Designing a nanobody against the PB1 domain of auxin response factor 5

The nanobody covers a surface of strands and loops, partly hydrophobic and partly acidic, on the PB1 domain of Arabidopsis thaliana auxin response factor 5. All structures here are computed, and every verdict on binding is a prediction from a modeled interface score, not a measurement.

Target: RTYTKVQKTGSVGRSIDVTSFKDYEELKSAIECMFGLEGLLTHPQSSGWKLVYVDYESDVLLVGDDPWEEFVGCVRCIRILSPTE

Starting nanobody: DVQLVESGGGLVQAGGSLRLSCAASGFTISDYYMYWGRQAPGKGREWVSGISRLGRRTYYASSVKGRFTISRDNAKNTLYLQMNNLKPEDTALYYCATARIASRSADLMADYWGQGTQVTVSS

Predicted starting complex, target first:
């Protein structure tokens, strides 16, 4: 089992098992709850908050653009970016 | 000092081909997800194609998949778009852009973009 680090500047990072979720909606809701950001990662255009991930080639990508199975297979870590980042 | 300069646009008949280039200066594109967007007259901006930092992953809008090919030459600091089987609906201003975050929404994640090069496809 591989745990994925979730980081937000100014907060203690968390580790999650991405494979324990069935889709992006569940993942985003869990991360929101962990960091007190309820509703902000599901509506990024209005909130300005972004959920991104780093893959094994060190590219940074927006969470949600890829098919779920491809994301799960390539995610190395997840980052929460504030509207000012 | 940061510039992206597109070239290779022009007037072409339907079914024709064009190759766009995007030359970057003032920064190194190898650190960035690069993409092409386009804007037709009276329409919003549309993400067209993107490419990962090393070029191993390429992405295409459904409207261009199979007809357009994105590539990059990091040693020459240049991004390319090969456009084949052009259609009148491909008529637009084409621009390249950089982002540290890969996204299919062209306007959200661009750090820099160029002025664009016009592509006009006549029937």
């Amino acid at each position: 089992r591989t745990y994925t680090k979730v980081q937000k500047t100014g907060s203690v990072g968390r580790s999650i098992d991405v494979t324990s979720f069935k889709d992006y909606e569940e993942l985003k809701s869990a991360i929101e709850c962990m960091f007190g950001l309820e509703g902000l990662l599901t509506h990024p255009q209005s909130s300005g908050w972004k959920l991104v991930y780093v893959d094994y080639e060190s590219d940074v990508l927006l969470v949600g653009d890829d098919p779920w199975e491809e994301f799960v297979g390539c995610v190395r870590c997840i980052r929460i970016l504030s509207p000012t980042e | 000092d940061v510039q992206l300069v597109e070239s290779g646009g022009g007037l072409v008949q339907a079914g024709g081909s064009l190759r766009l280039s995007c030359a970057a200066s003032g920064f190194t594109i190898s650190d960035y997800y690069m993409y092409w967007g386009r804007q037709a007259p009276g329409k919003g901006r549309e993400w067209v194609s993107g490419i990962s930092r090393l070029g191993r992953r390429t992405y295409y809008a459904s409207s261009v998949k199979g007809r357009f090919t994105i590539s990059r030459d990091n040693a020459k600091n240049t991004l390319y778009l090969q456009m084949n089987n052009l259609k009148p609906e491909d008529t637009a201003l084409y621009y390249c852009a950089t982002a540290r975050i890969a996204s299919r929404s062209a306007d959200l994640m661009a750090d820099y973009w160029g002025q664009g090069t016009q592509v006009t496809v006549s029937s």

Numbering is sequential along each chain, and residues are the nanobody's unless marked as the target's. Each mutant is made from, and compared with, the incumbent, the best design so far.

Mutant 1. Problem: S103, in the binding loop CDR3, rests against target L62. What does S103Y do? Solution: It ranks lower, and the complex cannot be modeled reliably. The ring is probably too bulky for this spot.

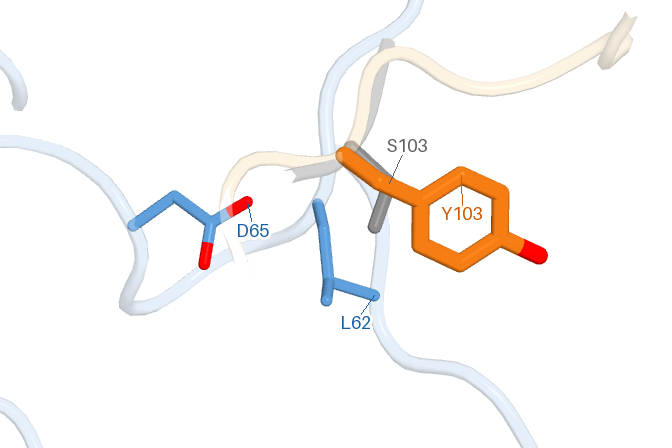
S103Y near target L62 and D65, with the old side chain gray, the new one orange and target residues blue. In every panel, a dashed line is a polar contact in that particular model; the description keeps to bonds found in a majority of the models.

Mutant 2. Problem: T28 in CDR1 has no consistent contact with the target. How does T28S fare? Solution: The ranking is about the same. Serine also stays unengaged, so the missing methyl group likely matters little.

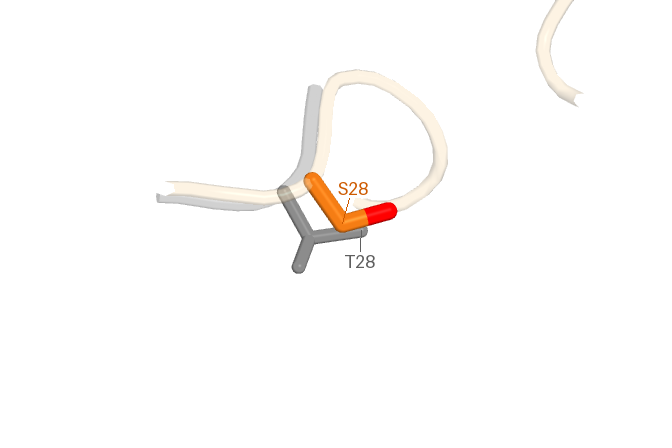
T28S, with no target residue close enough to draw.

Mutant 3. Problem: A102 in CDR3 forms backbone-to-backbone hydrogen bonds with target V60 and L62 and leans on target L61. What follows from A102G? Solution: It roughly ties the incumbent. Glycine loses the packing but keeps the bonds, suggesting that the backbone does the main work.

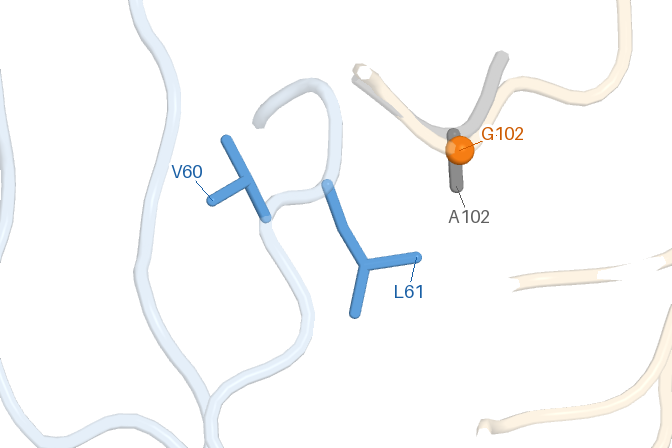
A102G beside target V60 and L61.

Mutant 4. Problem: R56 in CDR2 lies against target E57 and forms a salt bridge with it. Where does R56K rank? Solution: About level. Lysine keeps the packing without the bridge, and R104 loses a hydrogen bond to the backbone of target D65. The bridge seems dispensable.

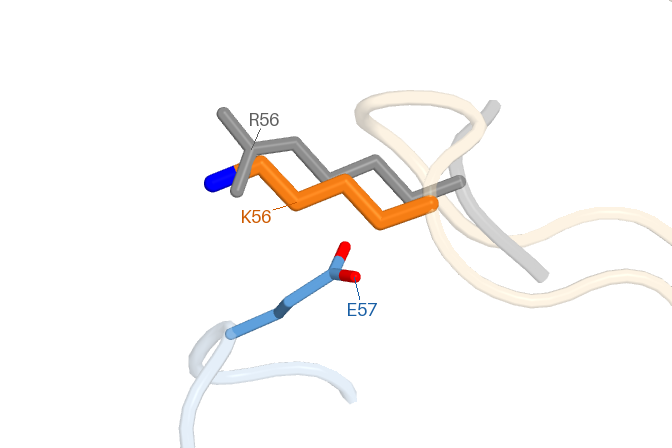
R56K beside target E57.

Mutant 5. Problem: I101 in CDR3 nestles among target V52, V60, L61 and L62. What happens with I101V? Solution: The mutant is inferior by the score and has no dependable placement. Valine, a carbon smaller, probably underfills this hydrophobic patch.

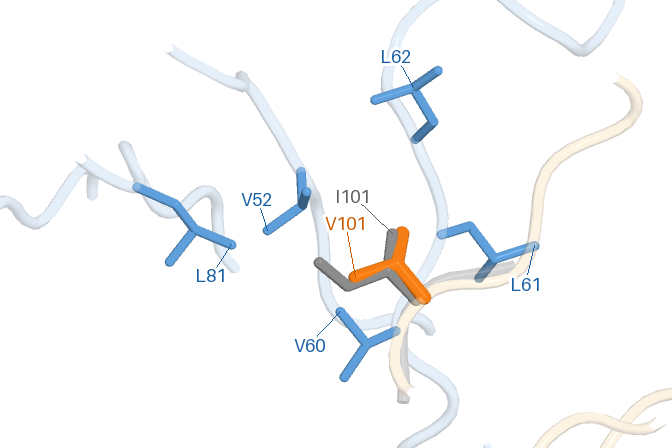
I101V with target V52, V60, L61, L62 and L81.

Mutant 6. Problem: R100 in CDR3 only grazes target V60. How does R100L compare? Solution: It ranks lower, and its position on the target is uncertain. Arginine's faint contact does not explain the drop.

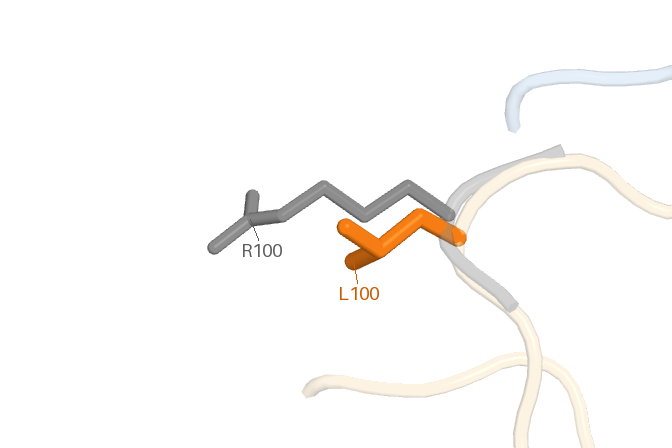
R100L, with no target residue in drawing range.

Mutant 7. Problem: R56 still has its packing and salt bridge with target E57. What does R56L bring? Solution: It ranks higher and becomes the incumbent. L56 and nearby L54 both press on target E57 and hydrogen-bond to it through their backbones, while R53 shifts a hydrogen bond from the backbone of target E57 to that of target S58. Leucine may let the loop settle around the glutamate, whose carboxylate suits backbone amides.

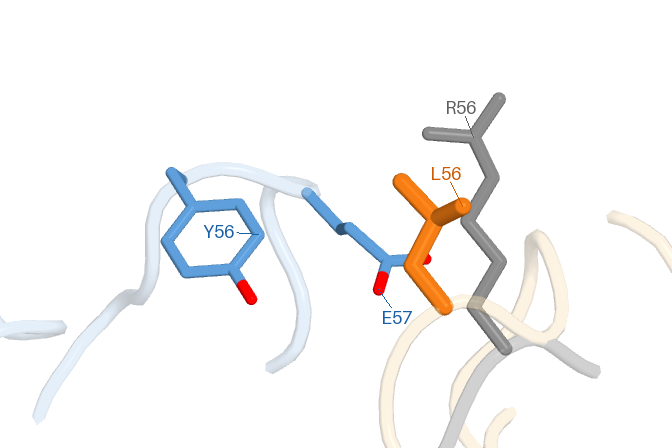
R56L beside target Y56 and E57.

Mutant 8. Problem: S103 touches target L62. What is the effect of S103M? Solution: The mutant ranks far lower. Methionine still meets target L62, so the contacts leave the fall unexplained, though the tyrosine result also suggests that large side chains fit poorly.

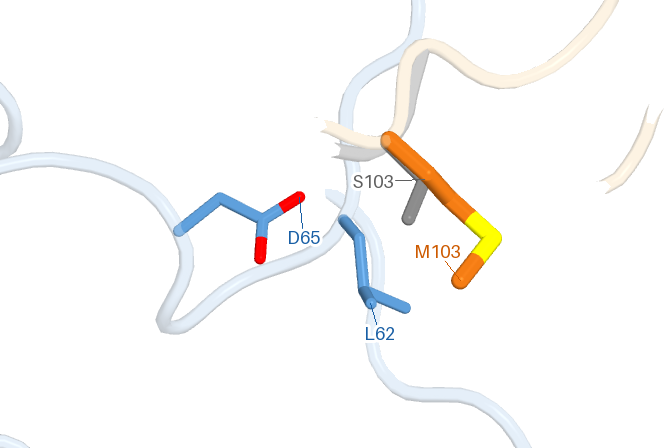
S103M near target L62 and D65.

Mutant 9. Problem: R100 brushes target V60. How does R100L fare with L56 now present? Solution: It is again inferior by the score. Leucine keeps the marginal contact, and S103 gains a hydrogen bond to target D65. Neither explains the loss; the position may prefer a polar side chain.

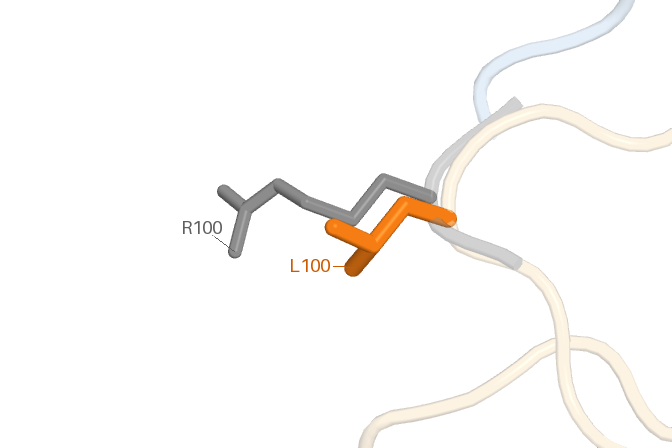
R100L, without any target residue near enough to show.

Mutant 10. Problem: A102 pairs with the backbone of target V60 and L62 and touches target L61. What comes of A102V? Solution: The ranking hardly moves. Valine preserves these contacts and adds packing against target V60, but I101 loses touch with target L61. Gain and loss may cancel.

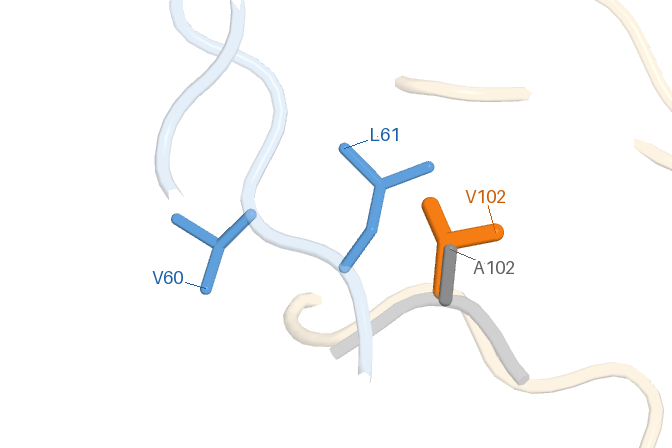
A102V beside target V60 and L61.

Mutant 11. Problem: L54 in CDR2 holds target E57 through packing and a backbone hydrogen bond. Where does L54R land? Solution: Lower than the incumbent. Arginine retains the packing, forms a salt bridge and bonds to that glutamate's backbone, but its own backbone bond disappears. The charge pair apparently cannot make up for it.

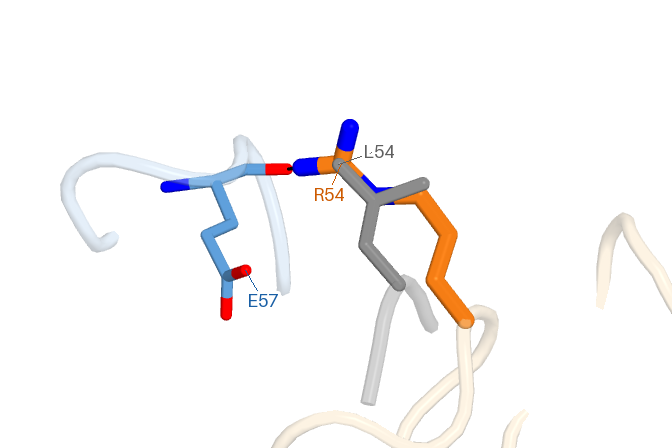
L54R beside target E57.

Mutant 12. Problem: R53 in CDR2 lies against and hydrogen-bonds to target S58 and D59, with a salt bridge to the latter. What does R53K do? Solution: The result is essentially a tie. Lysine gives up the bridge and the packing against target S58 but keeps the hydrogen bonds, which may matter more.

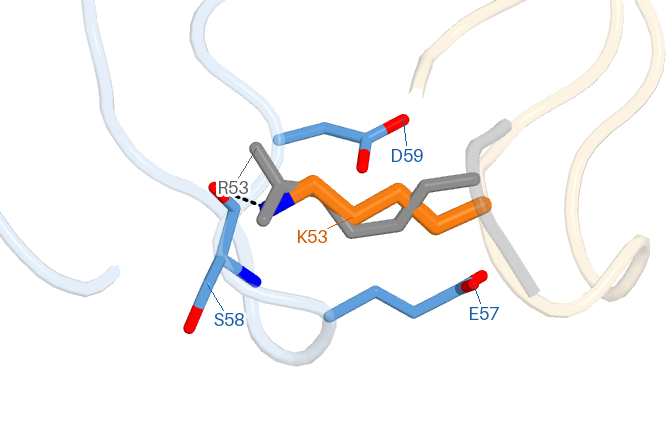
R53K with target E57, S58 and D59.

Mutant 13. Problem: S105 in CDR3 makes no lasting target contact. How does S105G compare? Solution: It is superior by the score and is carried forward with R56L. Glycine stays unengaged too, though R53 regains its hydrogen bond to the backbone of target E57. Local contacts offer no explanation; glycine perhaps eases a turn in the loop.

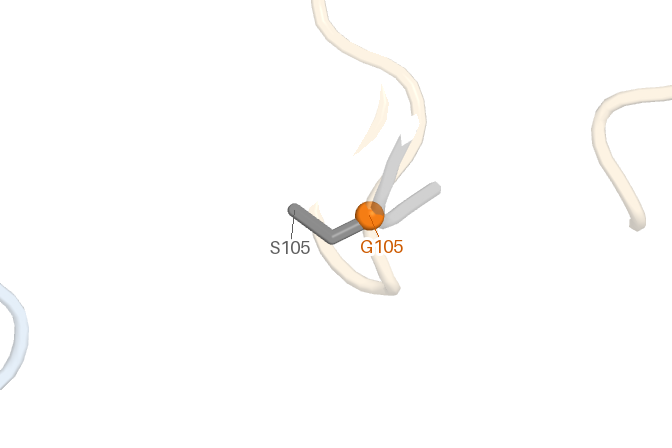
S105G, with no target residue close enough to draw.

Mutant 14. Problem: I101 now sits against target V52 and L62. What follows from I101L? Solution: It ranks lower. Leucine also reaches target V60 and L61, but target L62 loses its backbone bond with A102 and its packing with S103, and R53 loses its regained bond. The different branching probably displaces the neighboring backbone.

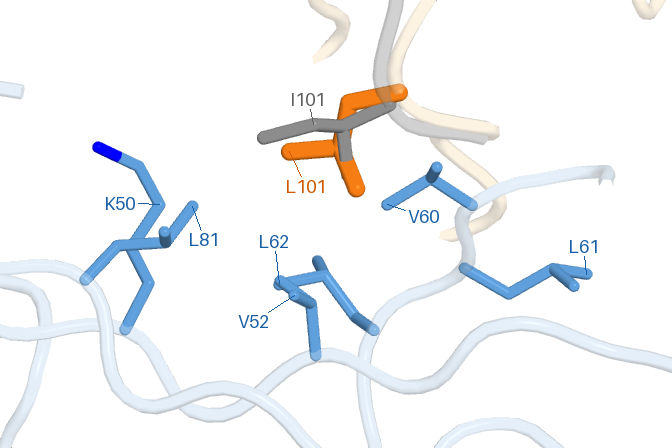
I101L with target K50, V52, V60, L61, L62 and L81.

Mutant 15. Problem: R100 scarcely reaches target V60. What happens with R100H? Solution: It stands about even with the incumbent. Histidine makes the same glancing contact, and its tolerance, unlike leucine's, fits a preference for polarity.

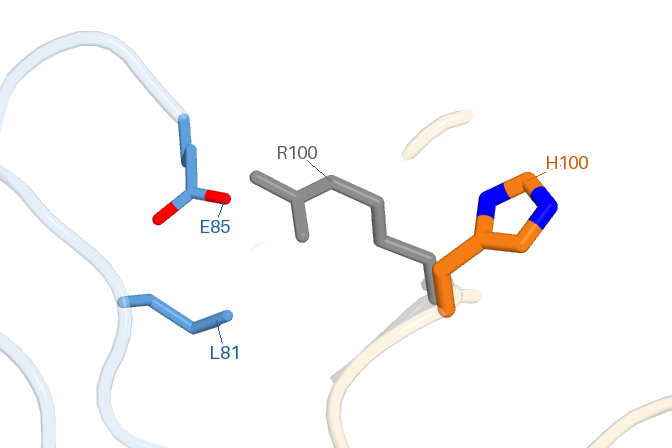
R100H near target L81 and E85.

Mutant 16. Problem: A102 lies against target L61, its backbone bonded to target V60 and L62. How does A102Y fare? Solution: It is far inferior by the score, and no trustworthy arrangement emerges. Since glycine and valine are tolerated, the large ring likely obstructs backbone pairing.

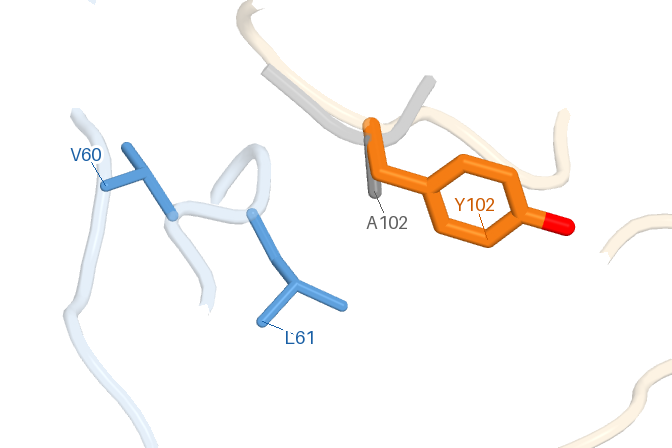
A102Y beside target V60 and L61.

Mutant 17. Problem: S52 in CDR2 hydrogen-bonds to target E57. Where does S52G rank? Solution: Higher, making it the incumbent. Glycine only skims target E57 and D59, and R53 loses its bond to the backbone of target E57, but the G55 backbone gains one to that glutamate. Removing the hydroxyl may let the loop close around the carboxylate.

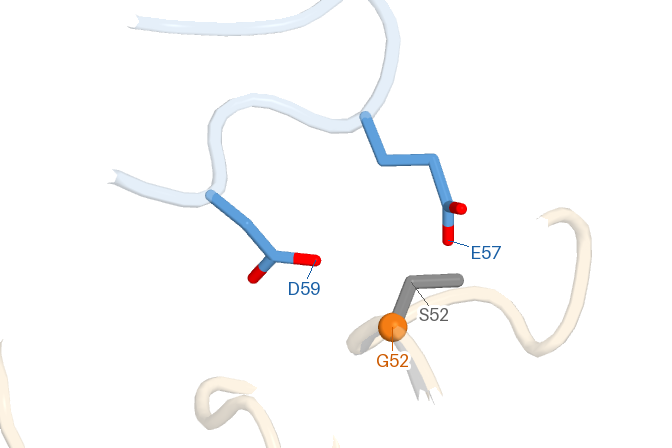
S52G near target E57 and D59.

The best design overall is S52G+R56L+S105G, which ranks far higher than the start and has a confidently predicted interface.

Final nanobody: DVQLVESGGGLVQAGGSLRLSCAASGFTISDYYMYWGRQAPGKGREWVSGIGRLGLRTYYASSVKGRFTISRDNAKNTLYLQMNNLKPEDTALYYCATARIASRGADLMADYWGQGTQVTVSS

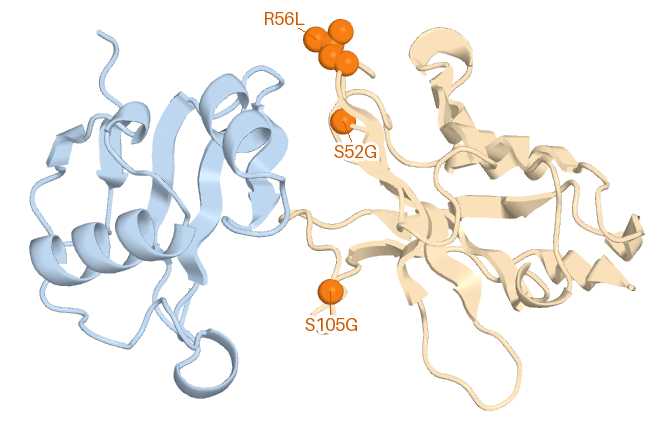
The final complex, with the target pale blue, the nanobody pale orange and the changed side chains as orange spheres.

The predictions favor a binder that engages this target with both CDR2 and CDR3. In CDR2, the backbone from L54 through R57 cradles target E57, with glycine preferred at 52 and leucine at 54 and 56. Arginine or lysine serves at 53, beside target D59. R57 forms salt bridges with target D55, D66 and E70, although no mutant tests its importance.

In CDR3, the predictions favor isoleucine at 101 for the hydrophobic patch, a small residue at 102 for backbone pairing, serine at 103, glycine at 105, and arginine or histidine at 100. R104, against target D65 and D66, and M109, against target K50, remain untested. The changes to avoid are bulk at 102 or 103, valine or leucine at 101, leucine at 100, and arginine at 54, however inviting the nearby negative charge looks.